Researcher: The target is a bacterial metal-sensitive transcriptional repressor, and the site lies along its mostly helical C-terminal portion.

The target sequence: MAEKNLPAAEAGGCCRRKETPRSEELQADLQKRLNRVIGQLGGIKTMIDDNRYCGDVLTQLAAAESAVHSISALMLQNHLETCVVEQIRRGNVEVVDEVMQLMKKFSR

The starting 75-residue minibinder: MTKEELFEKIREILDEYFGPGEGGKLSPEEYDEYLERLRDPLKEFLETSDPQDEEEVDAARRILAEEFRRFLRSR

A model of the two together, with the target as the first chain:
Amino acid sequence: MAEKNLPAAEAGGCCRRKETPRSEELQADLQKRLNRVIGQLGGIKTMIDDNRYCGDVLTQLAAAESAVHSISALMLQNHLETCVVEQIRRGNVEVVDEVMQLMKKFSR
Amino acid sequence: MTKEELFEKIREILDEYFGPGEGGKLSPEEYDEYLERLRDPLKEFLETSDPQDEEEVDAARRILAEEFRRFLRSR
Repeated sequence: MAEKNLPAAEAGGCCRRKETPRSEELQADLQKRLNRVIGQLGGIKTMIDDNRYCGDVLTQLAAAESAVHSISALMLQNHLETCVVEQIRRGNVEVVDEVMQLMKKFSR
Repeated sequence: MTKEELFEKIREILDEYFGPGEGGKLSPEEYDEYLERLRDPLKEFLETSDPQDEEEVDAARRILAEEFRRFLRSR
């Protein structure tokens, strides 16, 4: 199977793939968490269709936000434990700047 | 700075913002300040690390993982 000759200079593109695959356990957990969020959003759509009290809808939106943030935290932790370690092994100290940028973005 | 001195500096910064027994949250501005103070010491720590020495790489990984855990508690 021909792997595209993906130039490394395309860094930052949405099509990058991990060099270190996620474990099967983490993959399953992430998918399960995402499916739960999808279900939460579906319930919120139904609440809106039913003209449910806005305070109740907002509470459910906040819960969905929290669930998404948890998924983001798992992704960032995995990134730190895999892809960042790979860059450290290559002597690329500039990975610190990437980590700081990601943490600032995630903290907003 | 020696690697030991850098490690101590990094721990001092962590303790300043996330001291023992503190469950407090950092404002976005305080968190940005914390990250900026960590940036250069972390880069120098990696520069003094042998990338082929797995124990040194693991030490760098543990520092970053600790920073991430503290971030999660600050949210």

Modeller: All structures and binding outcomes here are computed predictions, not measurements. Each trial makes substitutions in the running best binder, initially the starting design.

Researcher: How does F68→L look for binding?

Modeller: Poor; predicted binding deteriorates. F68, on the binder's third helix, rests against target A73, L76, Q77, L80 and M103. With leucine, no reliable pose emerges to show why.

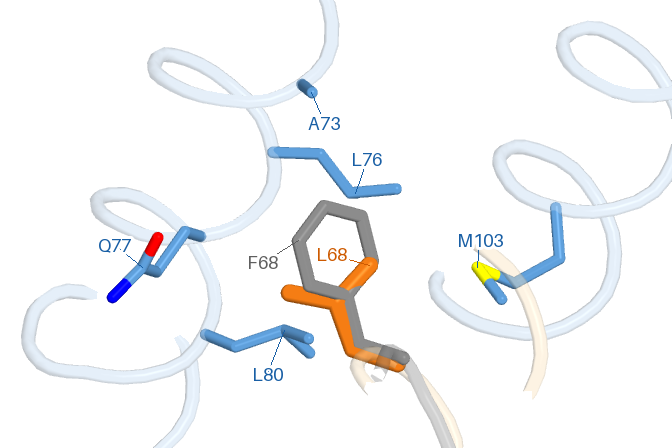
F68→L near target L76, L80 and M103, with the old side chain gray, the new orange and target residues blue. Only one of the repeated predictions is pictured each time, with dashes for its possible hydrogen bonds; the description keeps to bonds found in a majority of the models.

Researcher: Would L46→F make the binder better?

Modeller: Probably not; it is predicted to be worse. L46, on the second helix, meets target I88, V93 and V96. Phenylalanine leaves the pose uncertain, perhaps because its ring fits this aliphatic patch badly.

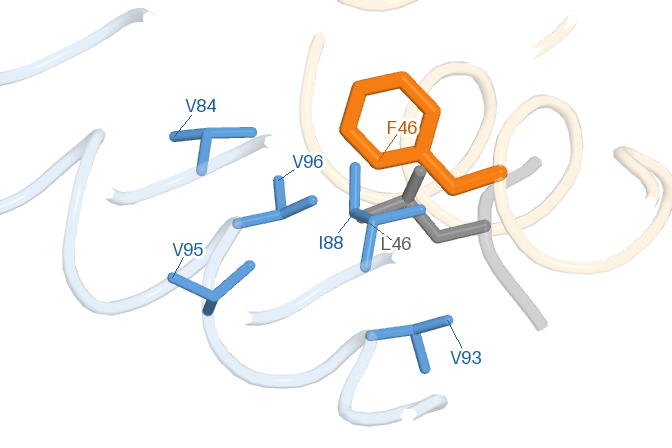
L46→F near target I88, V93 and V96.

Researcher: Is complex formation favoured or disfavoured by P51→S?

Modeller: Disfavoured, in the prediction. This loop proline lies against target R89 and G91. The serine variant cannot be placed reliably, possibly because the loop loses rigidity.

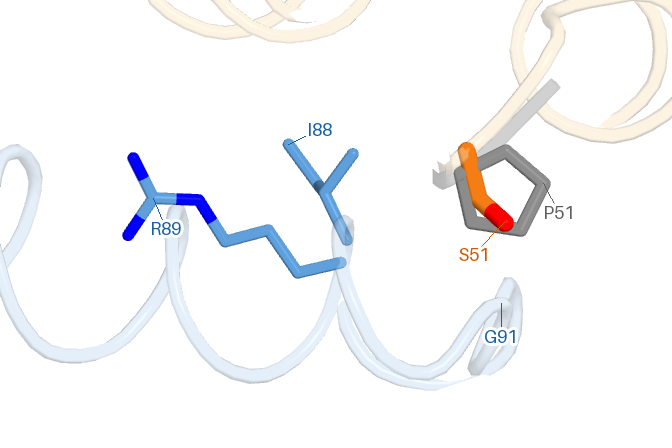
P51→S near target R89 and G91.

Researcher: Suppose D32→L, L42→M and K43→Y come together. What happens to binding?

Modeller: Predicted binding decreases sharply. On the second helix, D32 forms a salt bridge with target R108 and K43 with target D97, while L42 and K43 touch target V96. The variant has no dependable pose. Lost charge pairing may contribute, but no substitution is isolated.

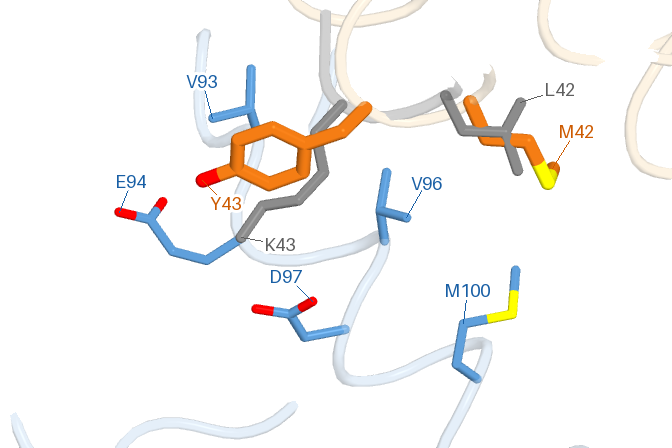
K43→Y and L42→M near target V96 and D97.

Researcher: How do L35→M and L42→R look?

Modeller: Very poor; modelled binding deteriorates greatly, and the pose is unresolved. Second-helix L35 sits against target M100, M103 and K104, and L42 against target V96. Putting a charge beside that valine could be costly, though the methionine may share the blame.

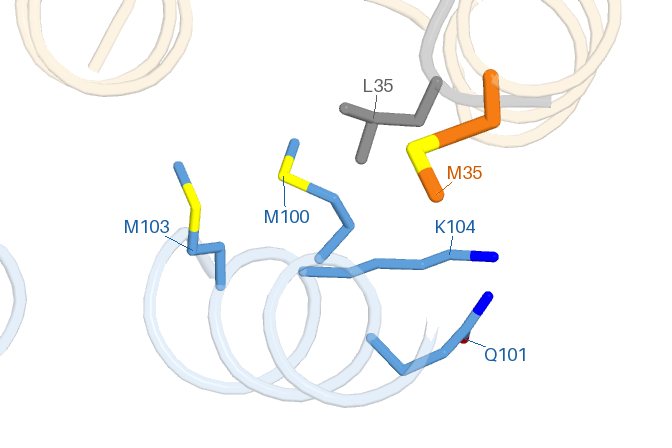
L35→M near target M100, M103 and K104.

Researcher: Would E36→D make the binder better?

Modeller: Probably, yes; predicted binding improves, making this the running best. The shorter acid keeps the second helix's salt bridge to target K104. Meanwhile, binder Y31 loses contact with target M103, and binder R75 its hydrogen bond to the target's S107 backbone. The contacts don't explain the gain.

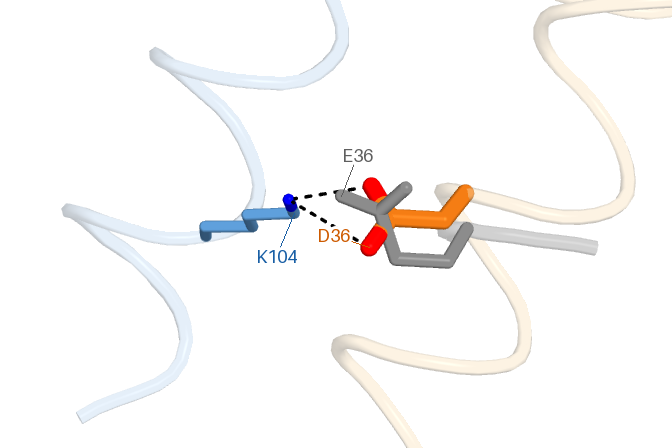
E36→D near target K104.

Researcher: Is complex formation favoured or disfavoured by Y31→I, A65→V and F71→L?

Modeller: Strongly favoured in the prediction, so all three carry forward. Second-helix I31 keeps tyrosine's contact with target S107. On the third helix, V65 grazes target Q77, L80 and E81, where alanine made no lasting contact, and position 71 moves from target F106 and S107 to M103. Binder E67 and F68 lose M103. Branched aliphatic side chains may fit this largely nonpolar face better, but the credit cannot be divided.

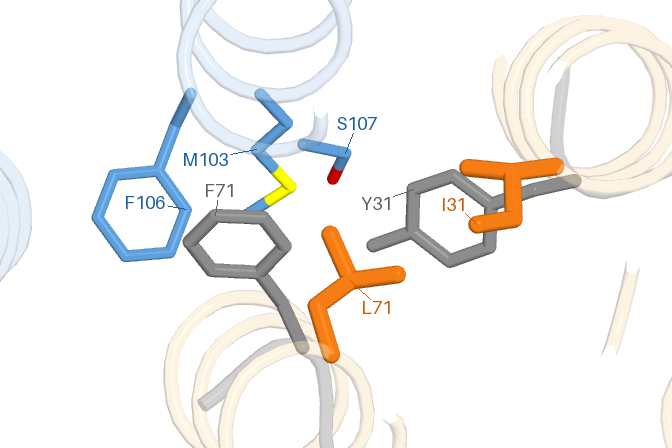
F71→L and Y31→I near target M103, F106 and S107.

Researcher: What happens to binding if L64→M is introduced?

Modeller: Predicted binding stays about level, so leucine remains. Third-helix L64 only brushes target L80, V84, V99, M100 and M103. Methionine settles against V84 and V99, and binder V65 against target L80, without evident benefit.

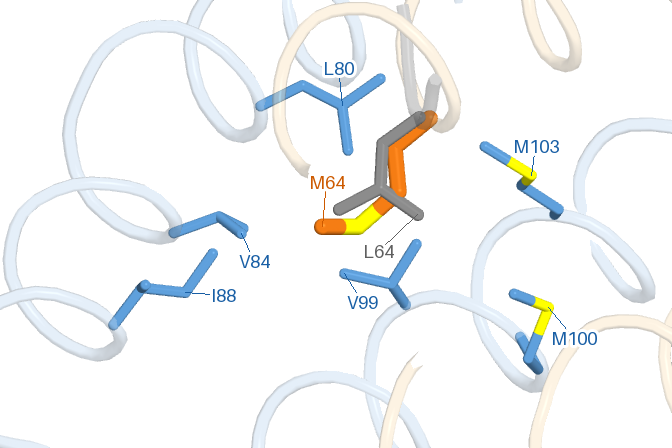
L64→M near target L80, V84 and V99.

Researcher: How do P28→Q and F68→L look?

Modeller: Promising: computed binding improves, and both join the running best. Second-helix P28 hardly reaches target R108, whereas glutamine lies against it and hydrogen-bonds to target S107. L68 retains target L76, Q77, L80 and F106 but gives up A73, and binder L64 closes onto target L80, V99 and M103. Since F68→L alone hurts the starting design, either glutamine drives the gain or leucine suits its altered surroundings.

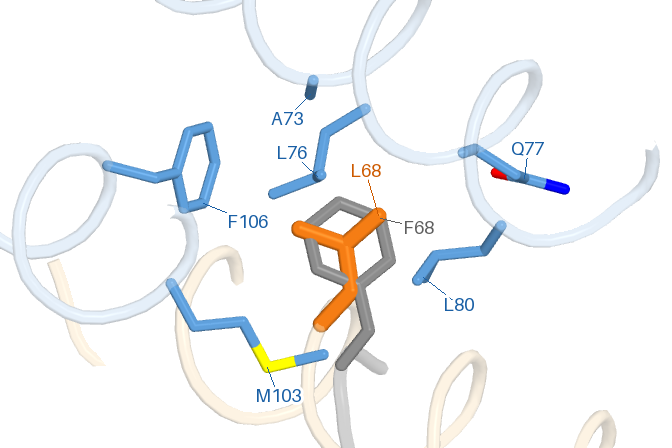
F68→L near target L76, Q77, L80 and F106.

Researcher: Would D32→N, E67→L and L68→G make the binder better?

Modeller: Probably not; the prediction is far worse. Position 32 still touches target K104, and third-helix position 67 target M103, but glycine gives up leucine's packing against target L76, Q77, L80 and F106. Binder R39 also loses its salt bridge to target D97. Glycine plausibly leaves a cavity and loosens the helix, though the other substitutions may matter.

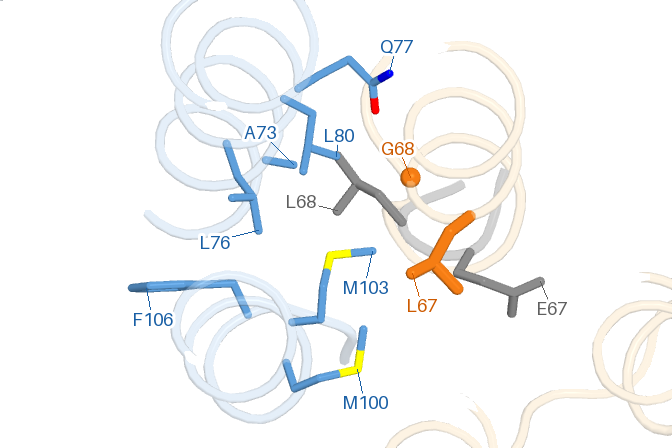
L68→G and E67→L near target L76, L80, M103 and F106.

Researcher: Is complex formation favoured or disfavoured by K43→P, L64→W and V65→I?

Modeller: Heavily disfavoured, as modelled, with no trustworthy pose. In the running best, K43 pairs with target E94 and D97, L64 meets target L80, V99 and M103, and V65 also meets L80. Proline removes a charge and may distort the helix, while the larger side chains may crowd the interface.

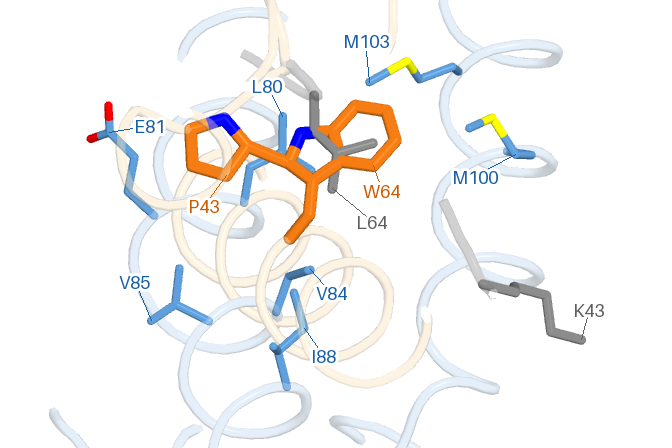
L64→W and K43→P, with the variant overlaid on the earlier pose and target L80, V84 and M103 drawn.

Researcher: With Q28→M, L42→F and R61→M, what happens to binding?

Modeller: Predicted binding decreases steeply. M28 keeps target R108 but loses the hydrogen bond to S107, and F42 only skims target V96, which leucine sits against. Third-helix M61 extends arginine's contact with target V85 to L80 and V84, while target R89 switches its salt bridge from binder E54 to D58. The added nonpolar contact apparently cannot offset the losses.

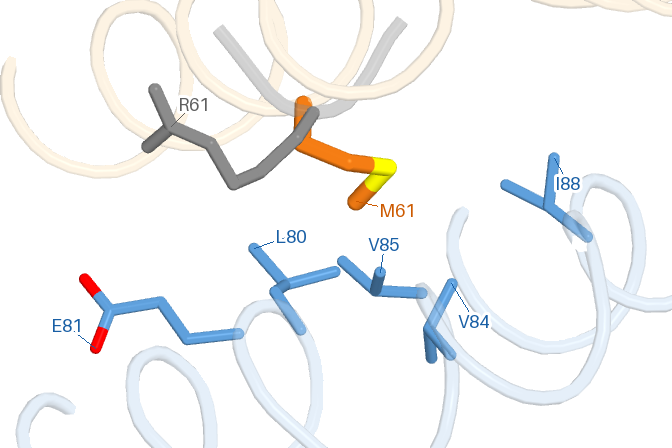
R61→M near target L80, V84 and V85.

Researcher: How does K43→W look?

Modeller: Very poor; computed binding deteriorates greatly. Lysine lies along target V93 and V96 and forms salt bridges with E94 and D97. Tryptophan finds no stable contact, and the pose shifts, suggesting that lysine's flexible stem and positive tip help position the binder.

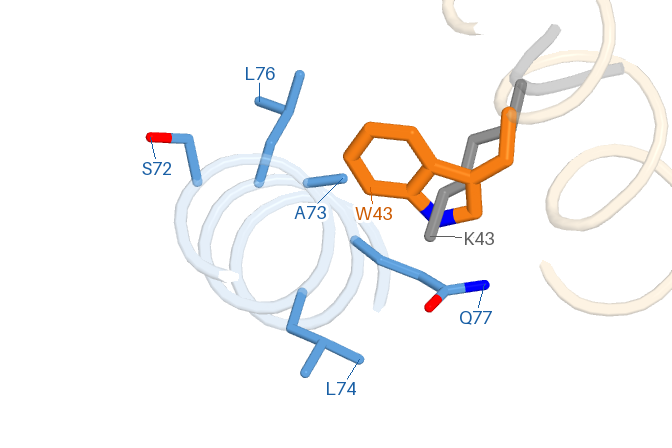
K43→W, with the old binder overlaid on the new pose and target A73, L76 and Q77 drawn.

Researcher: Would L35→W with K43→Y make the binder better?

Modeller: Probably not; it is predicted to be far worse, with no clear placement. Tyrosine cannot replace lysine's salt bridges to target E94 and D97, and tryptophan may be too bulky for leucine's place against target M100, M103 and K104.

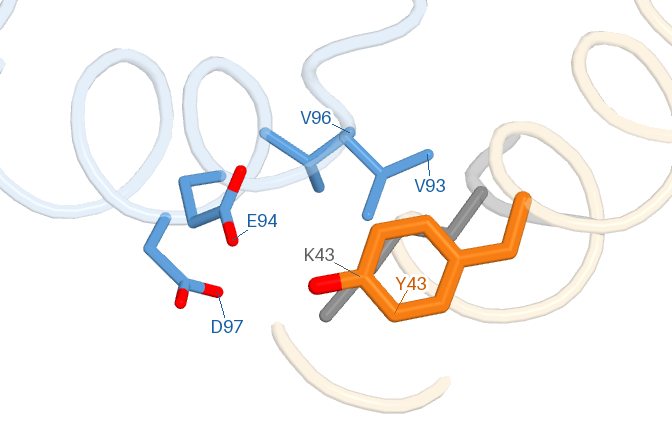
K43→Y near target V93, E94, V96 and D97.

Researcher: Is complex formation favoured or disfavoured by V57→Y?

Modeller: Strongly disfavoured, by prediction. Third-helix V57 tucks against target I88 and R89. With tyrosine the pose is in doubt, perhaps because the ring lacks room.

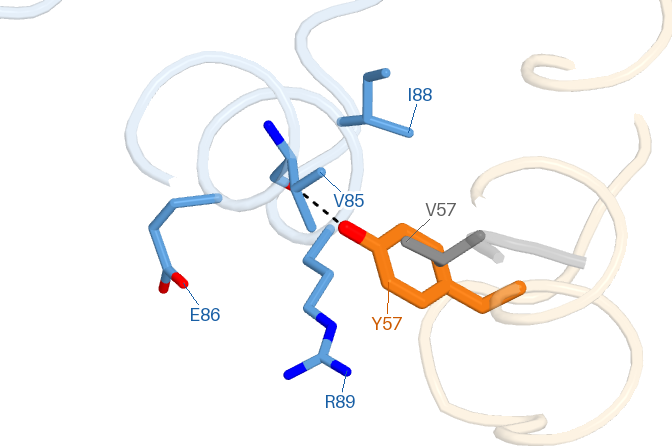
V57→Y near target I88 and R89.

Researcher: Suppose L42→Y is introduced. What happens to binding?

Modeller: Modelled binding decreases sharply. Leucine touches target V96, while the tyrosine variant has no convincing pose. Methionine, arginine and phenylalanine here also appear in much poorer designs, so leucine's shape probably matters, although only tyrosine is tried alone.

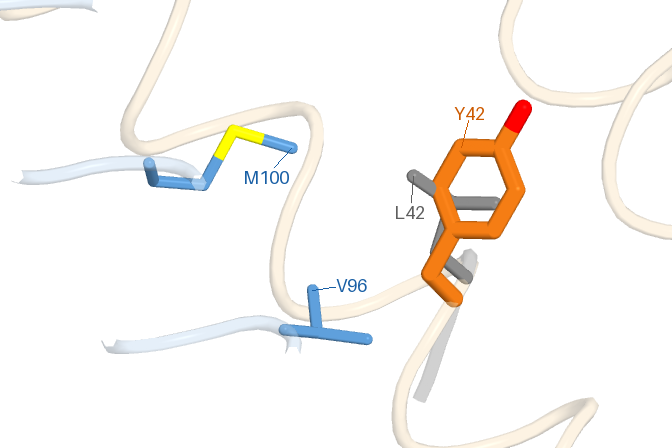
L42→Y, with the variant overlaid on the earlier pose, near target V96 and M100.

Researcher: How does E47→R look?

Modeller: Unremarkable, with predicted binding about unchanged, so glutamate stays. Either side chain reaches target V93 from the second helix, suggesting that the sign of the charge matters little. Target M103 trades contact with binder L64 and E67 for L68.

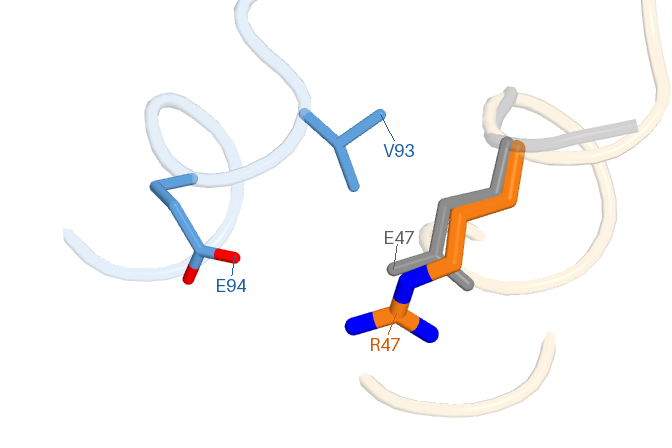
E47→R near target V93 and E94.

Researcher: Which design is best overall?

Modeller: The one carrying P28→Q, Y31→I, E36→D, A65→V, F68→L and F71→L. It has a confidently modelled interface and is predicted to bind far better than the start.

Its sequence: MTKEELFEKIREILDEYFGPGEGGKLSQEEIDEYLDRLRDPLKEFLETSDPQDEEEVDAARRILVEELRRLLRSR

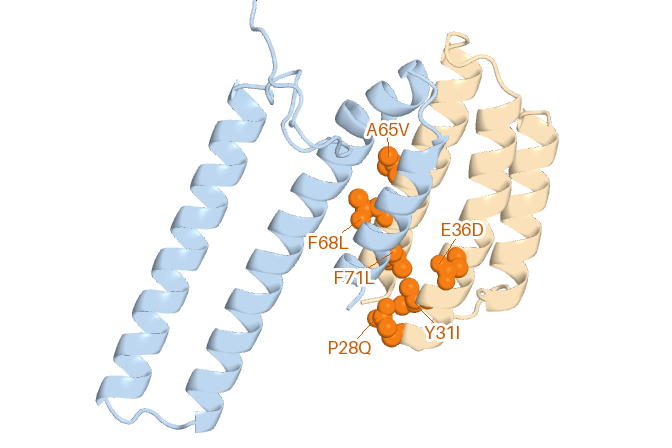
The whole final complex, with the target pale blue, the binder pale orange and substituted side chains as orange spheres.

Researcher: What does this target want from a binder?

Modeller: The predictions favour two helices presenting aliphatic side chains to its nonpolar face. Binder L35, L42, L46 and V57 cover target M100, V96, V93 and I88, while binder L64, V65, L68 and L71 gather around target L80, M103 and F106. Complementary polar groups border them: binder K43 pairs with target E94 and D97, binder R39 with D97, binder D36 with target K104, and binder E54 with target R89. Binder Q28 hydrogen-bonds to target S107, which binder I31 also touches.

The predictions argue for keeping lysine at binder position 43, proline at 51 and the shorter acid at 36. They argue against aromatic rings at 42, 46 and 57 and, less directly, against tryptophan at 35 or 64 and glycine at 68.